User: The target is a bacterial 2Fe-2S ferredoxin-type domain-containing protein: MNGQGKQNAYIAMTQMTDGSIIVELARSGLTLTVPPGESILDAVRAAGIAATSNCEQGTCGACEVTVLAGVPDHFDAVLSPKDRAAGKTMMICCSGALSERLVLDL

The starting nanobody, numbered sequentially along its chain, is: QVQLVESGGGLVQPGGSLRLSCVDSRSRSGPYTMNWYRQAPGKERELVAALSSDGITAYADSVKGRFTISRDNAKNTVYLQMRDLKPEDTAVYYCNLRERLSGSGGPWGQGTQVTVSS

Predicted complex (target, then binder):
């Protein structure tokens, strides 16, 4: 399982059991399958989508994106507890999903 | 090697309740997320509930309002409280953990069987 855009769209329809998450990029129209151990940032970039980063450690906020659906699993050191609970944004360099699927404004 | 042990399953009538336990025999110092998955015969394994290190929860739509995930860090135990059980909840239930980044990895344990039958 990898982050290739064409393959991800097909595999996402049939892939349920390896702990991967499904990430839909609403503006790009792509759907990615992000396997365990891979960041959403890396998968987004592998699909050819521009994404901002700096530290990539969850401490600077440069990789923040808007979450349109799903529940992020936050591992950053930037967001307040209130913002984490609201789930409206996430740091895609370090964070994942508590839900099986996320929809991001990318 | 095996560090997560599921228990608490059984046979129960529709409308009944069960509480599943997931015991982690190793102490962990970093943040991690605990997940419950289930797999019915002939179906794919599906995510049922998740609990982040910050206490944020997520549930599959099919179990919202009926299942509650919680954690007792003093006992290294995560619970899945299941209420108003239905025949479609029949499955083997597995717990698994995830550290930062996406997804949860194996290995999967034996799980605990939940059977809901009149």

Advisor: Every structure and binding verdict here comes from computation rather than experiment.

User: The binder's Ser104, in CDR3, only grazes the target's Asp18, Gly19 and Pro36. How would predicted binding shift with Ser104 to Leu?

Advisor: It would probably not shift, so the starting sequence remains the template, the design that each mutation builds on. The variant has no reliable pose, leaving the leucine's contacts unknown.

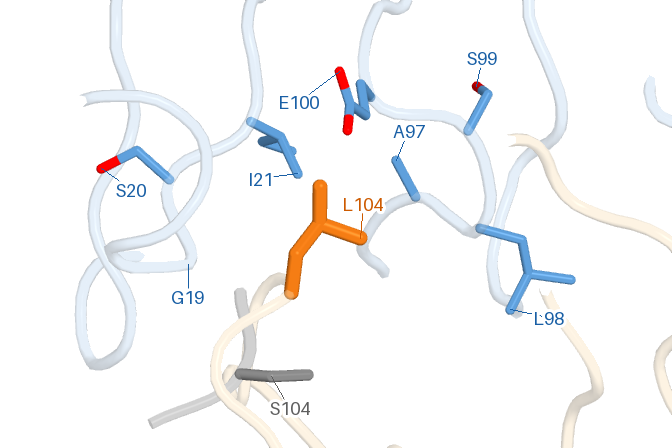
Ser104 to Leu near target Gly19, Ile21 and Glu100, with the old side chain gray, the new one orange and target residues blue. In every panel, a dashed line is a polar contact in that particular model; some don't hold up in repeat predictions, and the text doesn't count them.

User: Would Arg100 to Thr be a step backward? This CDR3 arginine rests against the target's Phe75.

Advisor: Yes, predicted binding worsens. No dependable pose emerges, but a short threonine plausibly cannot reach the aromatic ring that arginine's long chain lies against.

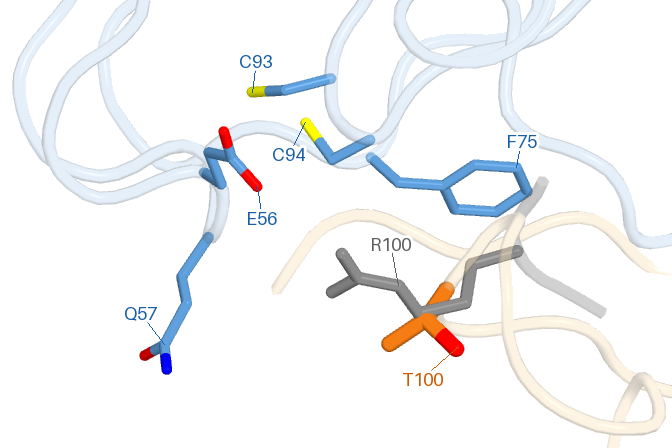
Arg100 to Thr, with target Glu56, Phe75 and Cys94.

User: In CDR2, Ile56 packs against the target's Arg84 and Leu98. Would the Ile56 to Met variant bind less well than the template?

Advisor: Yes, it is expected to bind less well. Its placement is uncertain. Both residues are hydrophobic, so isoleucine's stiffer, branched shape may be what suits this spot.

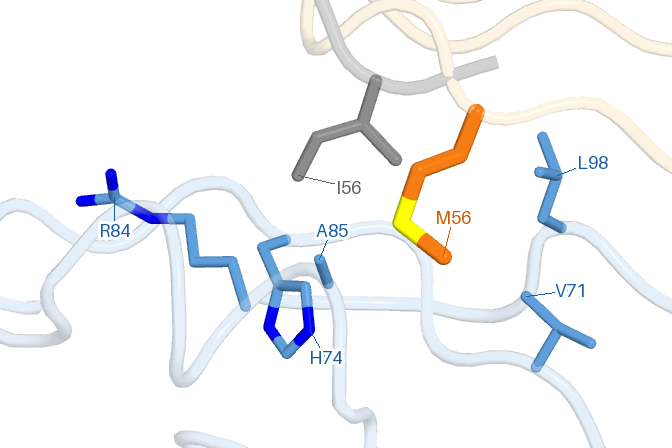
Ile56 to Met, with target Val71, Arg84 and Leu98.

User: The binder's Arg98 forms a salt bridge with target Asp73 and a hydrogen bond to the backbone of Ala97, while its Ser102 brushes target Pro36 and Gly37. True or false: combining Ile56 to Val, Arg98 to His and Ser102 to Gly would cost some binding.

Advisor: True, the prediction is a loss, with no trustworthy pose. Valine offers less packing surface, histidine is shorter and mostly uncharged, and glycine loosens the loop. Any of these could be responsible.

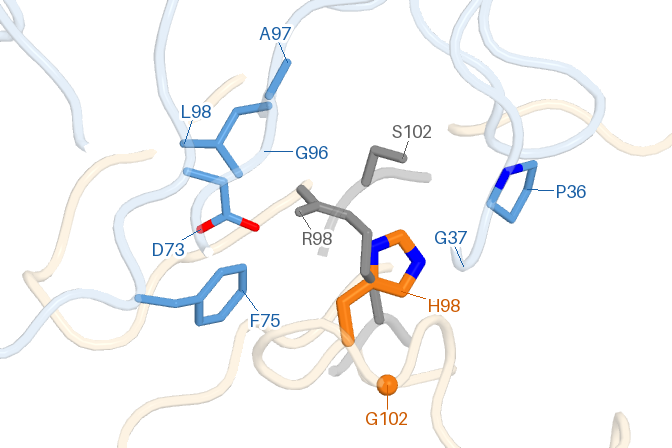
Arg98 to His and Ser102 to Gly, with target Pro36, Asp73 and Ala97.

User: The binder's Leu101 lies against target Ser39 and Cys94. Does Leu101 to Asn, together with Arg98 to Ser and Ser102 to Ile, improve binding?

Advisor: No, modelled binding is neither better nor worse, and the template stays. The pose moves, and all three new residues make only faint contact: Ser98 with target Asp73 and Phe75, Asn101 around Ser39 and Cys94, and Ile102 with Pro36 and Gly37. The binder's Arg100 now packs against target Cys94. Gains and losses may cancel, but the salt bridge appears dispensable in this combination.

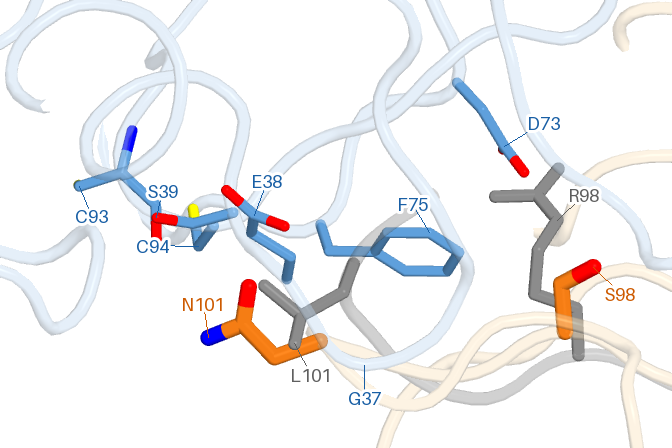
Leu101 to Asn and Arg98 to Ser, with target Ser39, Asp73 and Cys94.

User: Gly103 in CDR3 makes only glancing contact with target Pro36. Up, down or flat: how does Gly103 to Arg affect binding?

Advisor: Flat, by prediction. The pose is unresolved, so nothing shows whether the long, charged side chain finds a partner.

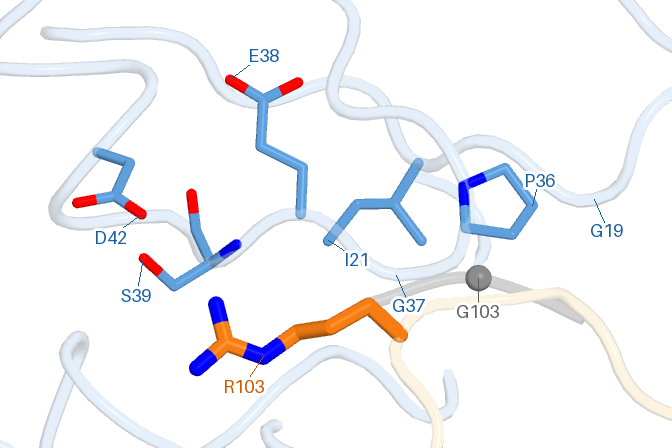
Gly103 to Arg, laid onto the template's pose, with target Ile21, Pro36 and Glu38.

User: How would binding shift with Arg98 to Glu, replacing the binder residue that pairs with target Asp73?

Advisor: It would likely weaken. There is no firm pose to inspect, but a negative charge beside Asp73 would presumably turn attraction into repulsion.

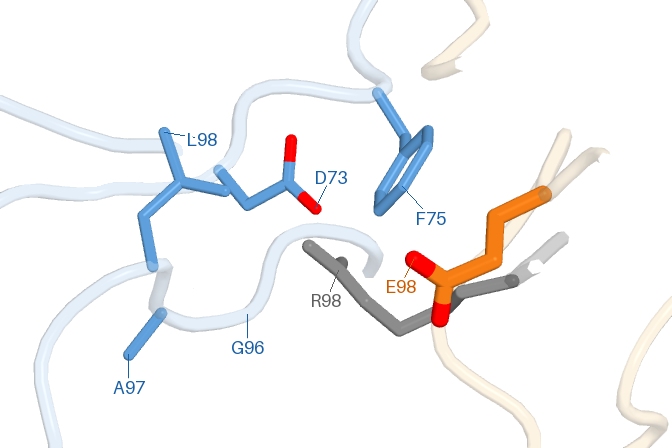
Arg98 to Glu, with target Asp73, Phe75 and Ala97.

User: Thr33 in CDR1 hydrogen-bonds to target Asp73 and packs against it and Leu98. Would Thr33 to Leu be a step backward?

Advisor: Yes, computed binding worsens, and the variant cannot be placed with confidence. Leucine has no hydroxyl to offer the aspartate, and its bulk may crowd the site.

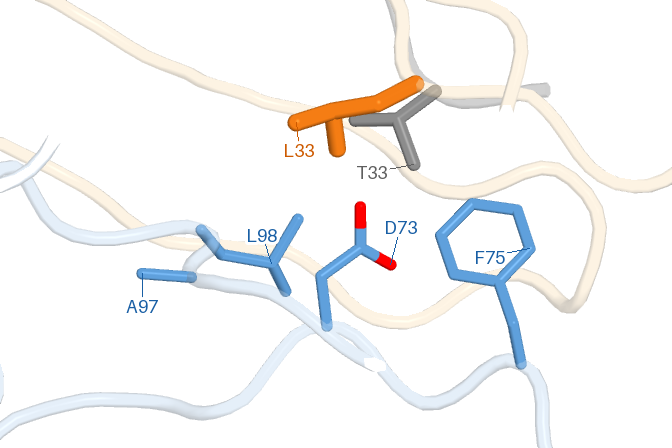
Thr33 to Leu, laid onto the template's pose, with target Asp73 and Leu98.

User: Asp54 in CDR2 makes a salt bridge with target Arg84. Would the Asp54 to Ser variant bind less well?

Advisor: Yes, less well in the prediction. Although the pose is unclear, the likely cause is that a neutral serine cannot replace the charge pairing.

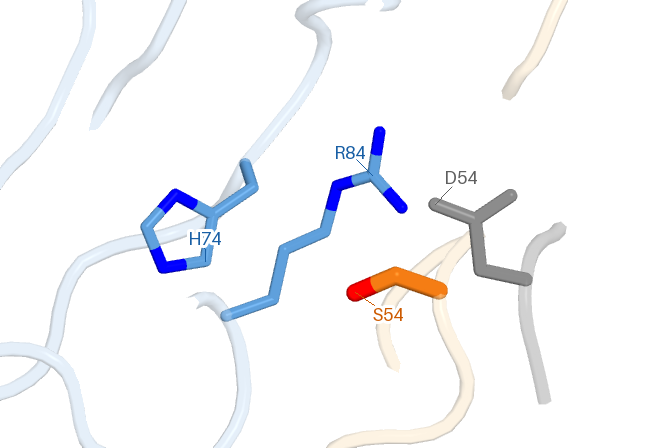
Asp54 to Ser, with target His74 and Arg84.

User: The binder's Ser53 has no consistent target contact, its Thr33 bonds to target Asp73, and its Ser104 skims the target near Gly19. True or false: Thr33 to Ser, Ser53 to Phe and Ser104 to Leu together would cost some binding.

Advisor: False, the design is predicted to gain binding and becomes the template. Ser33 keeps the hydrogen bond to Asp73, and Phe53 packs against target His74 and Phe75. Leu104 makes a backbone-to-backbone hydrogen bond with target Gly19 and lies against it, Ser20, Ile21 and Glu100.

The binder also repositions. Its Ser52, Ile56 and Ala58 leave target Leu98, while framework Tyr37 bonds to that residue's backbone and Leu47 packs against it and target Val71. The added nonpolar contact plausibly helps, but no single mutation can take the credit, and Leu104 alone makes no evident difference in the starting design.

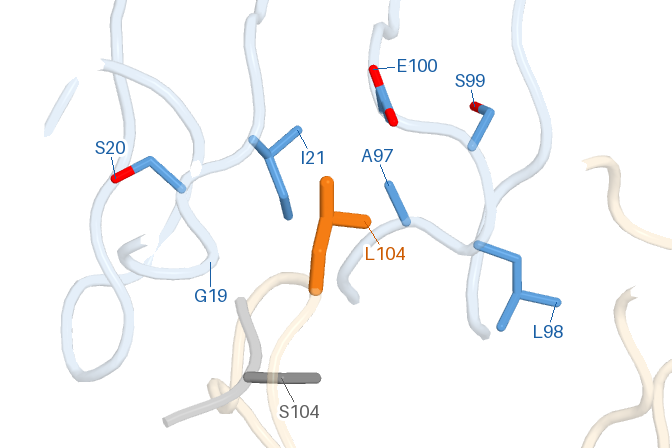
Ser104 to Leu, with target Gly19, Ser20, Ile21 and Glu100.

User: In this template, the binder's Ser102 lightly touches target Gly19 and Pro36. Does Ser102 to Asn represent an improvement?

Advisor: No, expected binding is about the same, and the template is unchanged. Asparagine touches the same residues just as lightly, while the binder's Leu104 trades target Ser20 for Ser99. Position 102 seems too peripheral for this swap to matter.

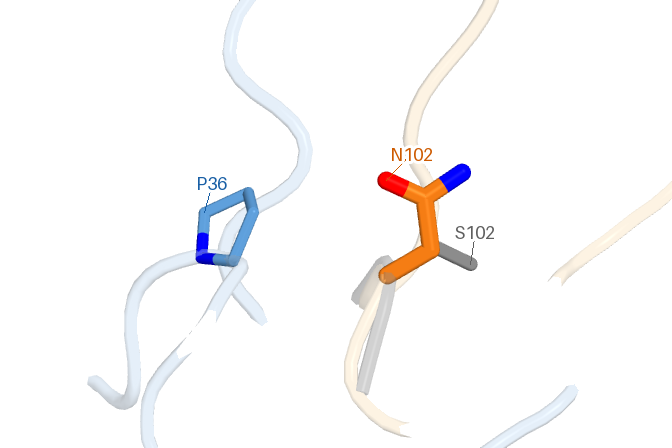
Asn in place of Ser102, with target Pro36.

User: Up, down or flat for Leu104 to Ile? The leucine bonds to the target's Gly19 backbone and packs around Ile21 and Glu100.

Advisor: Flat in the model, so leucine stays. Isoleucine keeps the backbone bond and the packing on Gly19 and Glu100, exchanging target Ser20 and Ile21 for Leu98 and Ser99. Either hydrophobic shape appears to serve.

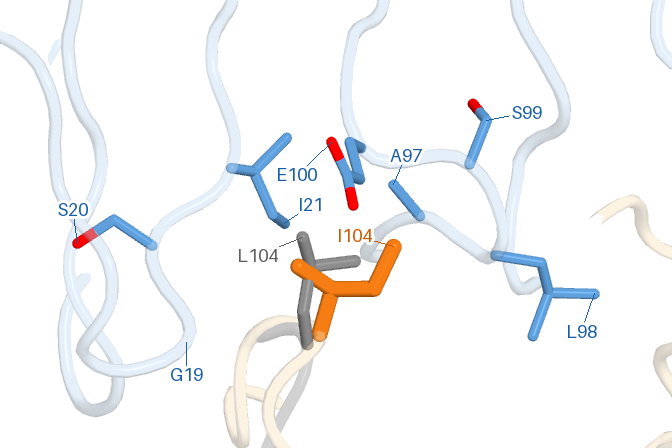
Leu104 to Ile, with target Gly19, Leu98, Ser99 and Glu100.

User: The binder's Arg98 now retains only its hydrogen bond to the backbone of target Ala97. How would binding shift with Arg98 to Tyr?

Advisor: It would likely weaken sharply. No convincing pose is found. A broad, rigid ring may not fit where a flexible arginine can bend.

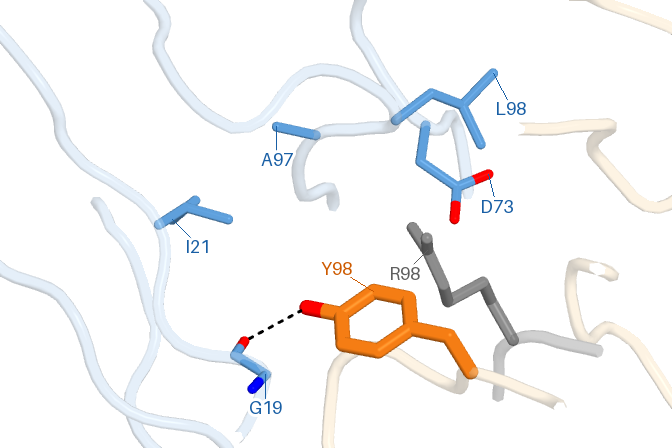
Arg98 to Tyr, with target Asp73, Ala97 and Leu98.

User: Would Phe53 to Leu be a step backward? The binder's ring sits against target His74 and Phe75.

Advisor: Yes, predicted binding worsens greatly, and the pose becomes uncertain. Leucine is also hydrophobic, which suggests that these target rings favor a large, flat aromatic partner.

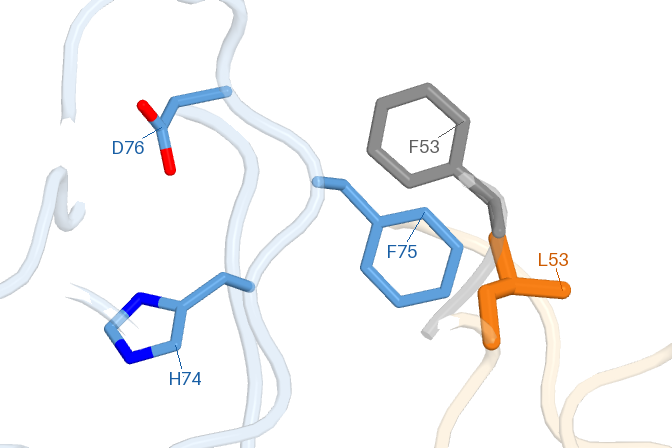
Phe53 to Leu, with target His74, Phe75 and Asp76.

User: Would Arg98 to Ser on its own, replacing the side chain that bonds to target Ala97, bind less well than the template?

Advisor: No, it is predicted to bind far better and becomes the template. Ser98 hydrogen-bonds to target Asp73. The binder's Arg100 gains a bond to the backbone of target Gln57, and its Leu104 picks up target Leu98 while releasing Ser20. Framework Leu47 loses target Val71.

A small hydroxyl side chain probably satisfies Asp73 without crowding, which fits the poor predictions for the larger glutamate and tyrosine. The earlier design containing Ser98 shows no gain, but it has a different template and other mutations, so context seems to matter.

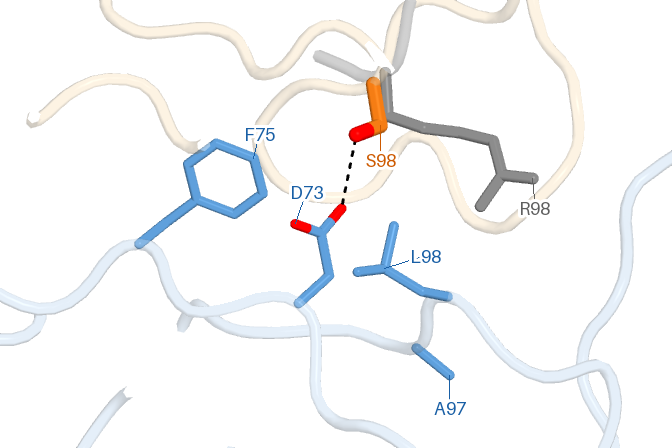
Arg98 to Ser, with target Asp73, Phe75 and Ala97.

User: The binder's Gly103 now just skirts target Gly19, Ile21 and Ala97. True or false: Gly103 to Tyr would cost some binding.

Advisor: False, modelled binding increases, and the mutation is kept. Tyr103 nestles among target Ile21, Val34, Pro35, Pro36, Glu38, Ile40 and Gly96, and hydrogen-bonds to the backbones of Glu38 and Ile40. The binder's Leu47 regains target Val71, while its Arg100 loses the Gln57 bond.

Tyrosine seems to fill a largely nonpolar hollow that glycine leaves empty, while satisfying backbone groups there. Arginine brings no predicted gain in the starting design, so size alone may not suffice.

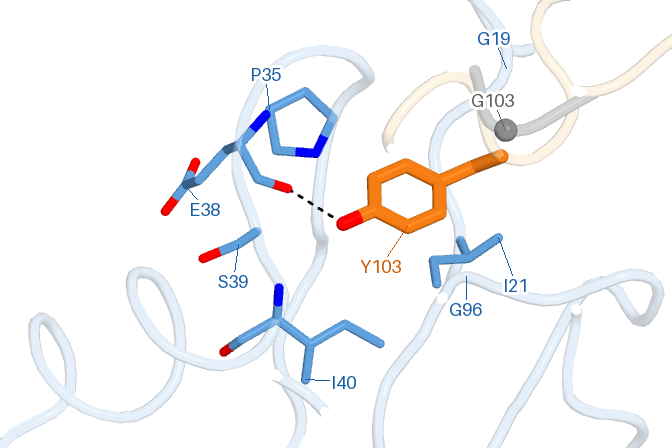
Gly103 to Tyr, with target Ile21, Pro35, Glu38, Ile40 and Gly96.

User: Which design is best overall, and what does this target want from a binder?

Advisor: The best carries Thr33 to Ser, Ser53 to Phe, Arg98 to Ser, Gly103 to Tyr and Ser104 to Leu. It is predicted to bind far better than the start, with a confidently modelled interface: QVQLVESGGGLVQPGGSLRLSCVDSRSRSGPYSMNWYRQAPGKERELVAALSFDGITAYADSVKGRFTISRDNAKNTVYLQMRDLKPEDTAVYYCNLSERLSYLGGPWGQGTQVTVSS

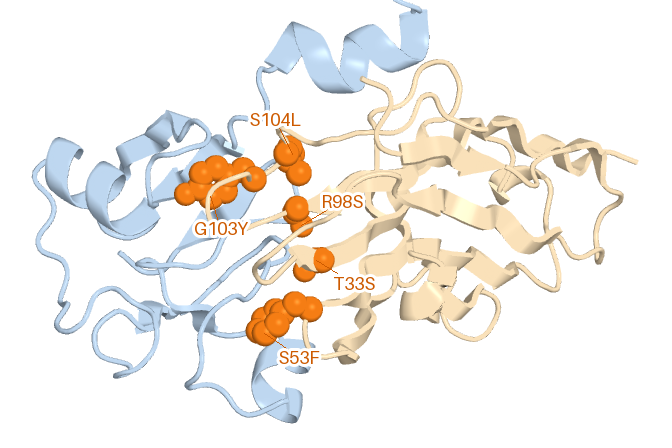
The final complex, with the target pale blue, the binder pale orange and side chains that differ from the start as orange spheres.

The predictions favor small hydroxyl side chains at binder positions 33 and 98, both bonding to target Asp73. They favor an aromatic ring at 53 against target Phe75, and tyrosine at 103 in the hollow by target Ile21 and Ile40. Position 104 accepts leucine or isoleucine, with its backbone bonded to target Gly19, while 102 appears tolerant.

They also favor keeping the binder's Asp54 for target Arg84, its Ile56, now against target Pro81 and Ala85, and its Arg100, which reaches target Cys94 and the Glu56 backbone. The binder's Leu101 lies along target Gly37 to Ser39. In the framework, Tyr37 and Leu47 hold target Leu98, and Arg45 pairs with target Glu100, though the binder's like-charged Glu44 sits close to that glutamate.

The changes to avoid, as predicted on the templates where they appear, are leucine at 33 or 53, glutamate or tyrosine at 98, methionine at 56, and short neutral replacements for Asp54 or Arg100.